# Substitutions in a minibinder against a DUF4145 domain-containing protein

The target is a DUF4145 domain-containing protein from Gammaproteobacteria.

Target sequence: MPLNKKYLILFEQNWSGSQRAIKRMKASISRLEKHFPLTAQAIKSEDEALFEKIDAFRIRFADLQDCIGNKLFRNLLRMEDEEGLNMADTLSRMEKRHILNTADRWRKMREIRNALSHDYPEAESQRAEALNMAWVVAPELIEITEQIEAYVLRLHNIKLGGDH

Starting binder sequence: MSLKEQEGKVAKDYRKLLKSIKDPGKRRRLKRAWKAYRKQLKASPDSEKRGLMDSFEKVLKLFAE

This is the structural model for those sequences.
């Protein structure tokens, strides 16, 4: 099946970016390993070094999910001469390709990502909870990129590679 | 529910979930999360334990989904 070369180039650039985002998120998780699962007390503490690590993780988790959803999914479809009508349709097309197990799981991870952005006063328990959920689902974002890699190899005989 | 009763319930939920997961990678991630949770629970004052246990039940639910 012929591919749209313009969008293949963009997709490959997005892929390289996603691999860098994975490396950055993994580094944040590693730096926080001894602190997970976080507690409300840890959030209440004025430990500046801990908060810097938390902020980096929050941003890197969001960056990776945004790269996957806004760039990889969309440009994968475009390089196949398809276009999602909206995000719900795009997610349905990822389910059909077995890149996502379910669109509902993706939406759950998006909810977690959004909860990390809300810095409500006196909600330390809720903030710790959202961070712990992100910690748990972060490997699933990586697995989605692995499913994209496998799909592109199987359907288009393109070996994307990792560790960029 | 007492702290001990809630702690027992979380442990029971963990063991039940672990038995149901066949994927080796997912099992390893769940076991790692459990060990980290237990360490933090032991280090937490009683006033914070319910919040941590509540949060970890949601973590278990994420693994089950």
């Amino acid at each position: 099946m012929p591919l749209n070369k313009k969008y293949l180039i963009l997709f490959e650039q997005n892929w390289s970016g996603s691999q860098r985002a994975i490396k950055r998120m993994k580094a944040s998780i590693s730096r926080l390993e001894k602190h997970f699962p976080l507690t409300a007390q840890a959030i209440k503490s004025e430990d500046e070094a801990l908060f810097e690590k938390i902020d980096a993780f929050r941003i890197r988790f969001a960056d990776l999910q945004d790269c996957i959803g806004n760039k990889l999914f969309r440009n994968l479809l475009r390089m196949e001469d398809e276009e999602g009508l909206n995000m719900a349709d795009t997610l349905s097309r990822m389910e059909k390709r077995h890149i996502l197990n379910t669109a509902d799981r993706w939406r759950k991870m998006r909810e977690i990502r959004n909860a990390l952005s809300h810095d409500y006063p006196e909600a330390e328990s809720q903030r710790a909870e959202a961070l712990n959920m992100a910690w748990v689902v972060a490997p699933e974002l990586i697995e989605i990129t692995e499913q994209i890699e496998a799909y592109v190899l199987r359907l288009h005989n393109i070996k994307l590679g990792g560790d960029h | 529910m007492s702290l001990k009763e809630q702690e027992g319930k979380v442990a029971k939920d963990y063991r039940k979930l672990l038995k149901s997961i066949k994927d080796p990678g997912k099992r390893r991630r769940l076991k790692r999360a459990w060990k980290a949770y237990r360490k933090q629970l032991k280090a937490s004052p009683d006033s914070e334990k319910r919040g941590l246990m509540d949060s970890f039940e949601k973590v278990l639910k994420l693994f089950a989904e």

All structures and binding outcomes described here are computed predictions, not measurements.

## 1. Gln40Ala

The starting binder is the first baseline. Its Gln40, in helix 2, hydrogen-bonds to the backbone of target His35 and Pro37 and rests against that proline. Gln40Ala is expected to weaken binding.

Alanine only grazes Pro37, and binder Ala36 loses contact with target Trp135. The likely cause is that a methyl group has neither the reach nor the hydrogen-bonding ability of glutamine. Gln40 stays.

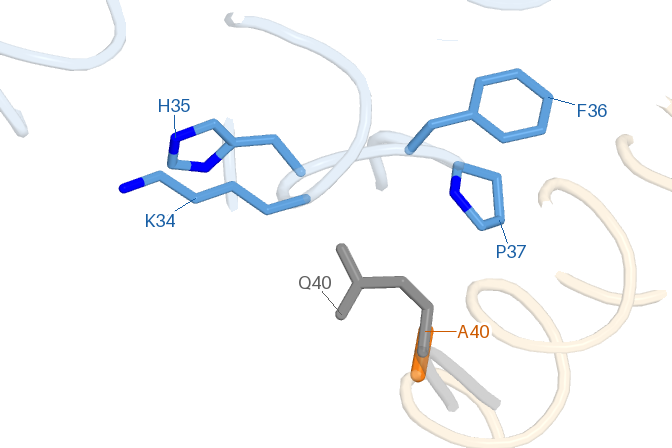
Gln40Ala, with the old side chain in gray, the new one in orange, and target Lys34, His35, Phe36 and Pro37 in blue. In every panel, a dashed line is a polar contact in that particular model; the description keeps to bonds found in a majority of the models.

## 2. Lys39Arg

Binder Lys39, also in helix 2, has no lasting contact with the target. The Lys39Arg variant's predicted grip is tighter than the baseline's.

Arginine lies against target Lys34 and hydrogen-bonds to the backbone of Lys34 and Phe36. The charge is unchanged, so the gain probably comes from the guanidinium group, whose spread of donors can bridge neighboring carbonyls. This design becomes the baseline.

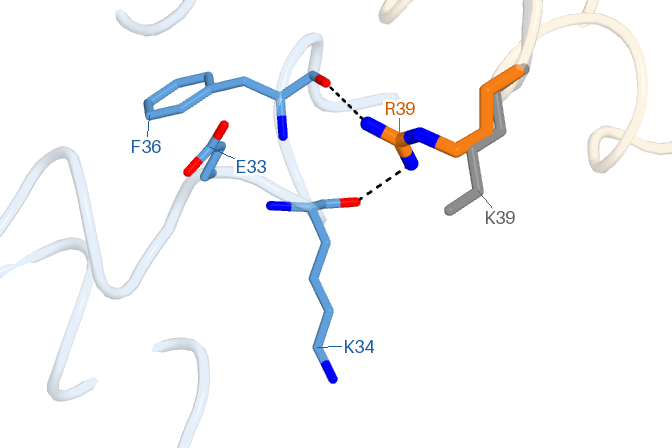
Lys39Arg beside target Glu33, Lys34 and Phe36.

## 3. Val59Phe

In binder helix 3, Val59 sits against target Val136. For Val59Phe, the computed verdict is a greatly impaired binder.

The ring reaches target Asn132, Trp135 and Val136, but the binder shifts. Although new contacts form elsewhere, binder Arg39 loses its backbone hydrogen bonds and Ala36 leaves target Trp135. In this baseline, making room for the ring seems to displace helix 2. Val59 is retained.

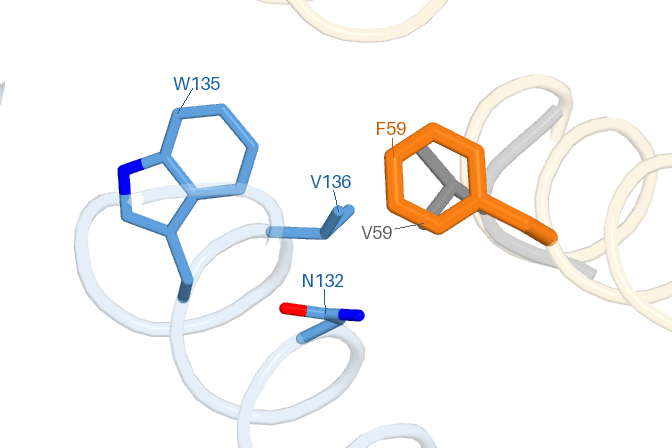
Val59Phe with target Asn132, Trp135 and Val136.

## 4. Glu48Lys

Glu48, in binder helix 3, touches target Gln41 and hydrogen-bonds to its backbone. The charge reversal Glu48Lys is expected to weaken binding sharply.

Lysine still touches Gln41, but the hydrogen bond is gone. Binder Arg39 also loses its backbone bonds, and Gln40 its packing against target Pro37. A carboxylate can accept a bond from a backbone amide and lysine cannot, which may unsettle this end of the interface. Glu48 stays.

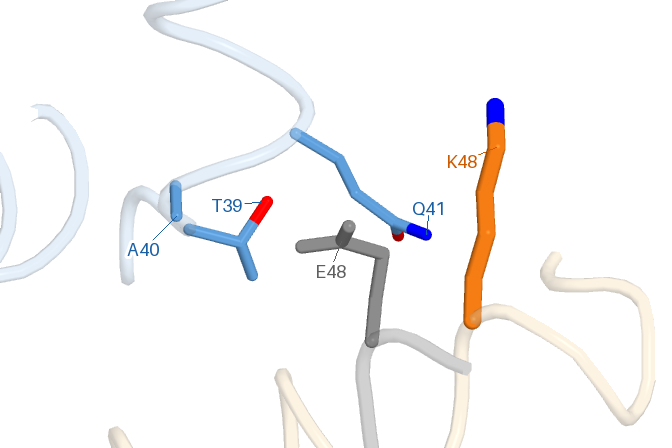
Glu48Lys near target Thr39, Ala40 and Gln41.

## 5. Arg39Phe

This design puts phenylalanine in place of binder Arg39, which bonds to the backbone of target Lys34 and Phe36. The variant's modelled hold is looser than the baseline's.

Phenylalanine finds no stable partner, and binder Gln40 trades its backbone bond with target Pro37 for one with Lys34. With both lysine and phenylalanine falling short, the site appears to reward arginine's hydrogen-bonding geometry more than charge or bulk. Arg39 is kept.

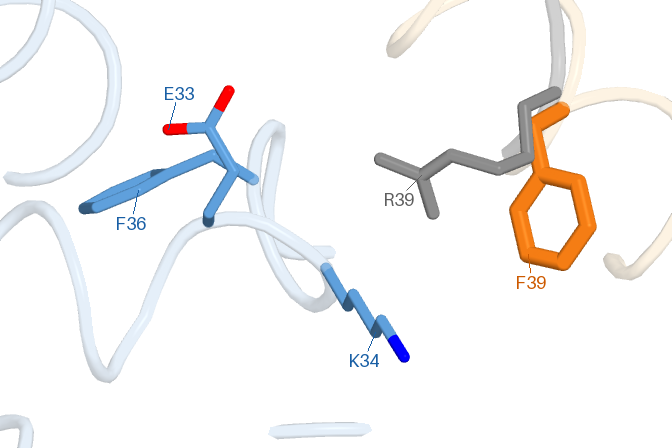
Arg39Phe beside target Glu33, Lys34 and Phe36.

## 6. Arg29Met

Arg29, in binder helix 2, leans on target Pro139. The prediction for Arg29Met is an improved binder.

Methionine covers target Pro139 and Glu140, and binder Ala33 now meets target Val136. Binder Leu62 loses Val136, and Glu65 loses its salt bridge to target Arg105. A flexible nonpolar chain plausibly suits the proline ring and the glutamate's methylene groups well enough to outweigh those losses. Met29 joins Arg39 in the baseline.

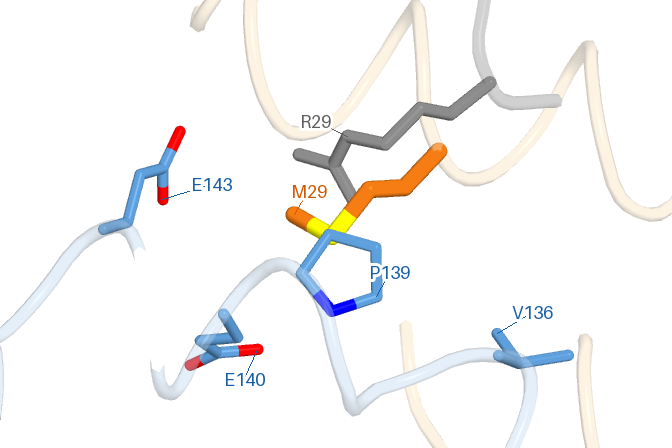
Arg29Met with target Val136, Pro139, Glu140 and Glu143.

## 7. Ala33Trp

One turn along helix 2, binder Ala33 touches target Val136. Ala33Trp is expected to weaken binding greatly.

Tryptophan contacts target Pro37, Asn132, Trp135 and Val136, while the binder settles into a different position. Among other rearrangements, Met29 loses target Glu140, Ala36 loses target Trp135, and Arg39 loses its bond to target Phe36. The indole probably acts as a wedge, making its own contacts at its neighbors' expense. Ala33 stays.

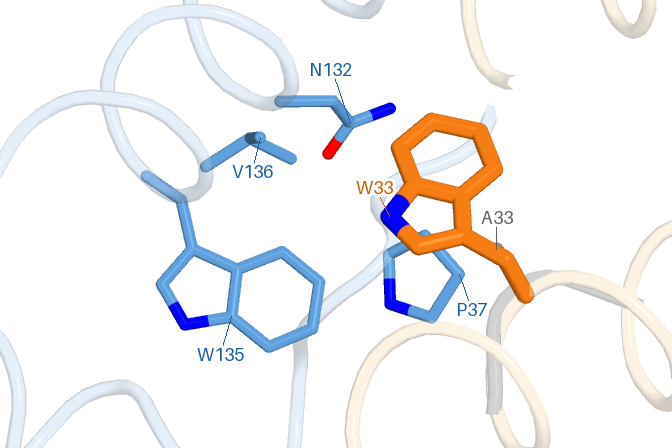
Ala33Trp with target Pro37, Asn132, Trp135 and Val136, the old binder overlaid on the new pose.

## 8. Ser55Phe

Ser55, in binder helix 3, hydrogen-bonds to target Asn132. The Ser55Phe variant is predicted to grip the target more tightly than the baseline.

Phenylalanine gives up that bond and nestles among target Pro37, Asn132, Met133 and Val136. Elsewhere, binder Lys58 and Glu65 gain packing while Ala33 and Leu62 lose some. Burying this largely nonpolar patch, which spans a target loop and helix, is probably worth more than the serine's bond. Phe55 enters the baseline.

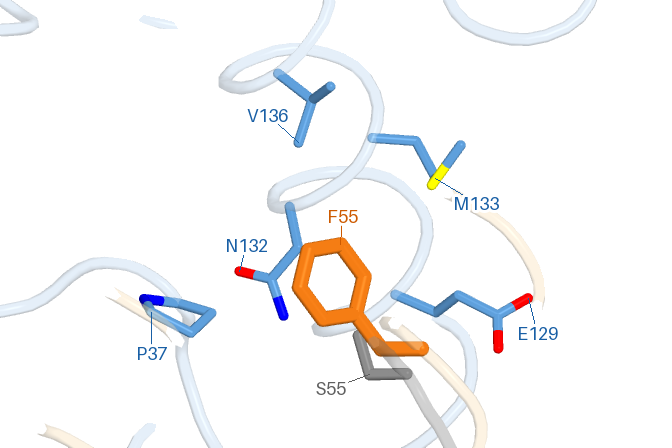
Ser55Phe among target Pro37, Glu129, Asn132, Met133 and Val136.

## 9. Glu65Ala

The binder's last residue, Glu65, lies against target Lys108 and forms a salt bridge with it. For Glu65Ala, the computed verdict is a roughly equivalent binder.

Alanine scarcely reaches Lys108. A salt bridge at a chain end is often mobile and exposed to water, which may explain why this one is dispensable. The baseline keeps Glu65.

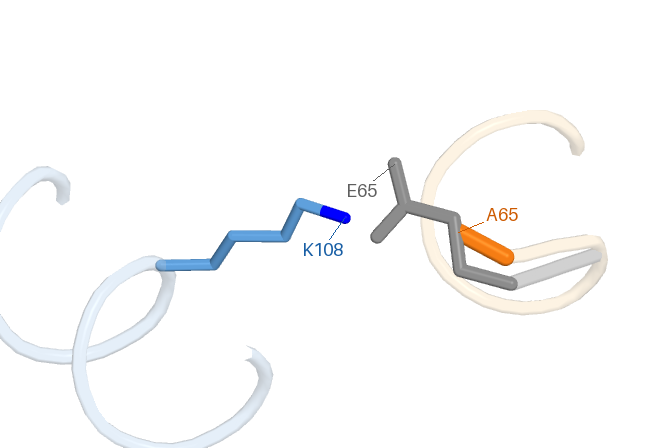
Glu65Ala next to target Lys108.

## 10. Met29Tyr

Binder Met29 now lies across target Pro139, Glu140 and Glu143. Met29Tyr is expected to leave binding about as it is.

Tyrosine covers the same residues and adds a hydrogen bond to Glu143. Covering this surface seems to be what counts, and the extra bond may merely replace one with water. Met29 stays.

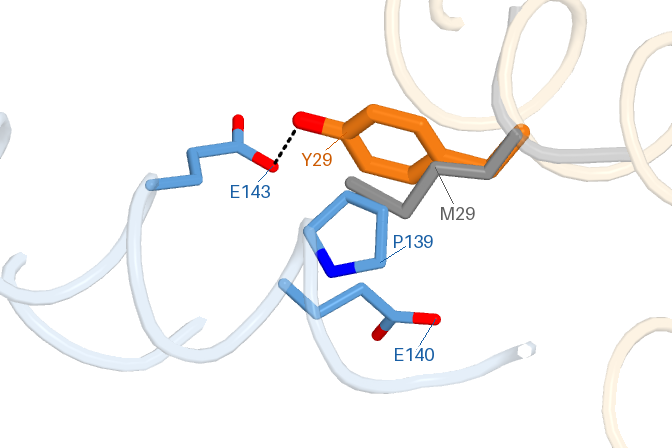
Met29Tyr with target Pro139, Glu140 and Glu143.

## 11. Phe55Leu

Here leucine replaces binder Phe55, whose ring contacts target Pro37, Asn132, Met133 and Val136. The variant's predicted grip is far looser than the baseline's.

This binder cannot be placed reliably on the target, so there are no new contacts to interpret. One possibility is that hydrophobicity alone is insufficient, and that spanning the patch takes a broad, flat ring. Phe55 is retained.

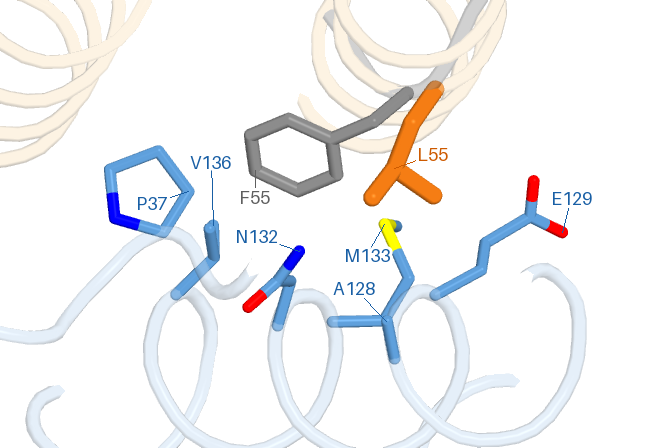
Phe55Leu overlaid on the earlier design's pose, with target Pro37, Asn132, Met133 and Val136 among the residues drawn.

## 12. Ala36Leu

Ala36, in binder helix 2, sits against target Trp135. The prediction for Ala36Leu is a severely impaired binder.

Leucine keeps Trp135 and reaches target Glu33, whose backbone also gains a bond from binder Arg39. However, binder Arg32 loses its hydrogen bond to the Trp135 backbone, and Met29 loses target Glu140. The larger side chain probably stops helix 2 from seating closely. Ala36 stays.

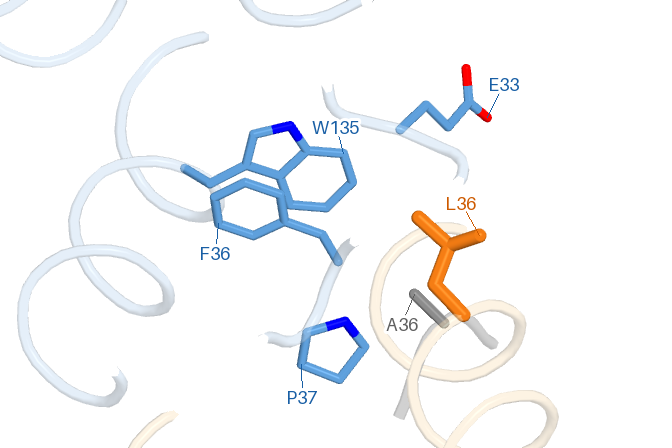
Ala36Leu beside target Glu33, Phe36, Pro37 and Trp135.

## 13. Val59Tyr

Binder Val59 now touches target Met133 as well as Val136. Val59Tyr is expected to make little difference to binding.

Tyrosine contacts only Val136. Binder Phe55 gains target Trp135, while Met29 loses target Glu140 and Arg32 its backbone bond. The contrast with Val59Phe shows that a ring here is not always costly. Either the hydroxyl or the changed baseline, now carrying Met29 and Phe55, could account for the difference. Val59 is kept.

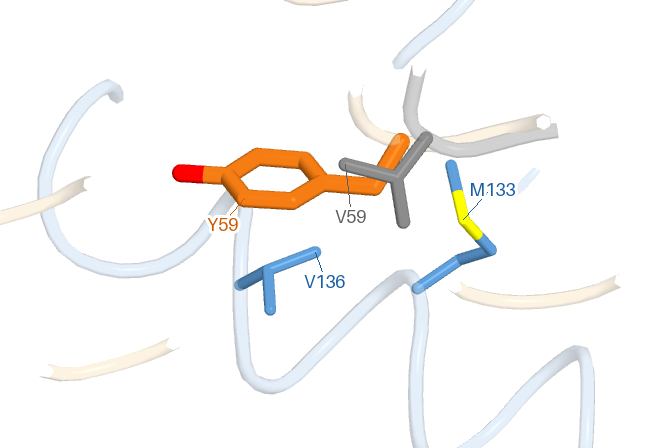
Val59Tyr with target Met133 and Val136.

## 14. Ala36Phe

This substitution swaps the methyl group of binder Ala36, resting on target Trp135, for an aromatic side chain. The Ala36Phe variant's modelled hold is much looser than the baseline's.

No trustworthy bound arrangement emerges, so contacts cannot explain the result. Taken with Ala36Leu, it suggests too little room here for a bulky residue, whether branched or flat. Ala36 remains.

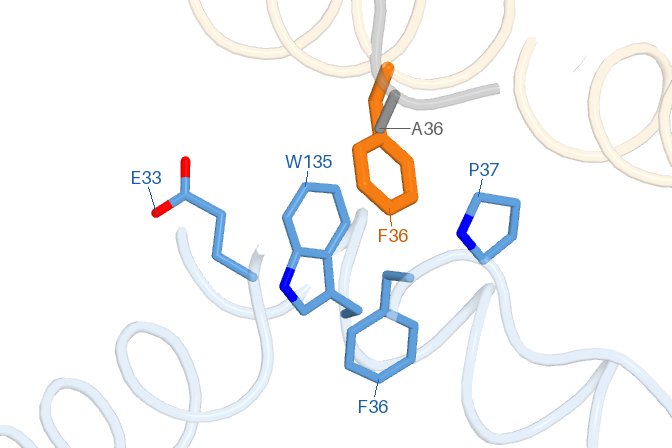
Ala36Phe beside target Glu33, Phe36, Pro37 and Trp135.

## 15. Ser44Asn

Ser44, in the loop between binder helices 2 and 3, just brushes target Thr39. For Ser44Asn, the computed verdict is a binder on a par with the baseline.

Asparagine makes equally little contact. Binder Arg39 gains a bond to the backbone of target Glu33, and Glu65 parts from target Lys108. The position probably lies too near the rim for this small polar change to matter. Ser44 stays.

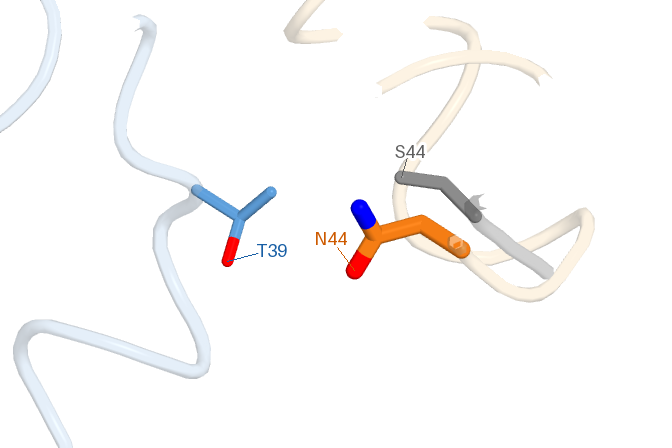
Ser44Asn near target Thr39.

## 16. Leu62Trp

Leu62, late in binder helix 3, touches target Arg105 and Met133, and its backbone hydrogen-bonds to Arg105. Leu62Trp is expected to leave binding essentially unchanged.

Tryptophan preserves those contacts, extends to target Lys108, Met109, Ile112 and Val137, and touches and hydrogen-bonds to Glu140. Meanwhile, binder Lys58 loses its packing with target Met133, and Glu65 with target Lys108. These losses may offset the gains, though the contacts do not fully explain the tie. Leu62 is kept.

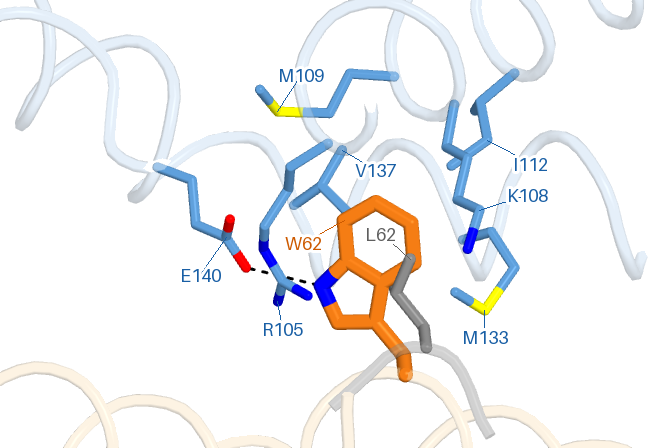
Leu62Trp among target Arg105, Lys108, Met109, Ile112, Met133, Val137 and Glu140.

## What the target wants from a binder

The best design of the series combines Arg29Met, Lys39Arg and Ser55Phe. It is predicted to bind far better than the starting binder, and its interface is modelled with confidence.

Best binder sequence: MSLKEQEGKVAKDYRKLLKSIKDPGKRRMLKRAWKAYRRQLKASPDSEKRGLMDFFEKVLKLFAE

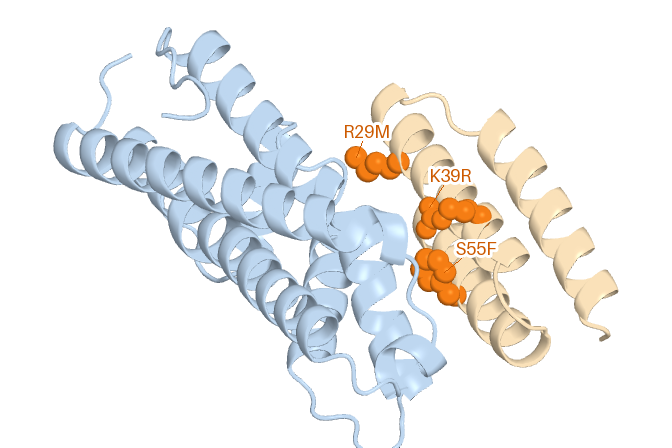
The whole final complex, with the target in pale blue, the binder in pale orange, and side chains that differ from the start as orange spheres.

The predictions favor a nonpolar center, with phenylalanine at binder position 55 covering target Pro37, Asn132, Met133 and Val136. Serine and leucine both fall short of it. At binder position 29, they favor a sizeable uncharged side chain, methionine or tyrosine, over target Pro139 and the nearby glutamates.

They also favor hydrogen bonds to the target backbone between Lys34 and Gln41, supplied by binder Arg39 and Gln40. Binder Glu48 is strongly preferred to lysine, although its own backbone bond is absent from the final model. Binder positions 44, 62 and 65 tolerate the substitutions tried without benefiting from them.

The main thing to avoid is bulk at binder positions 33 and 36, where alanine appears to let helix 2 lie close to target Trp135 and Val136. A ring at binder position 59 is at best neutral. A larger side chain often touches more of this target, but that alone does not improve predicted binding, especially when it disturbs the binder's seating.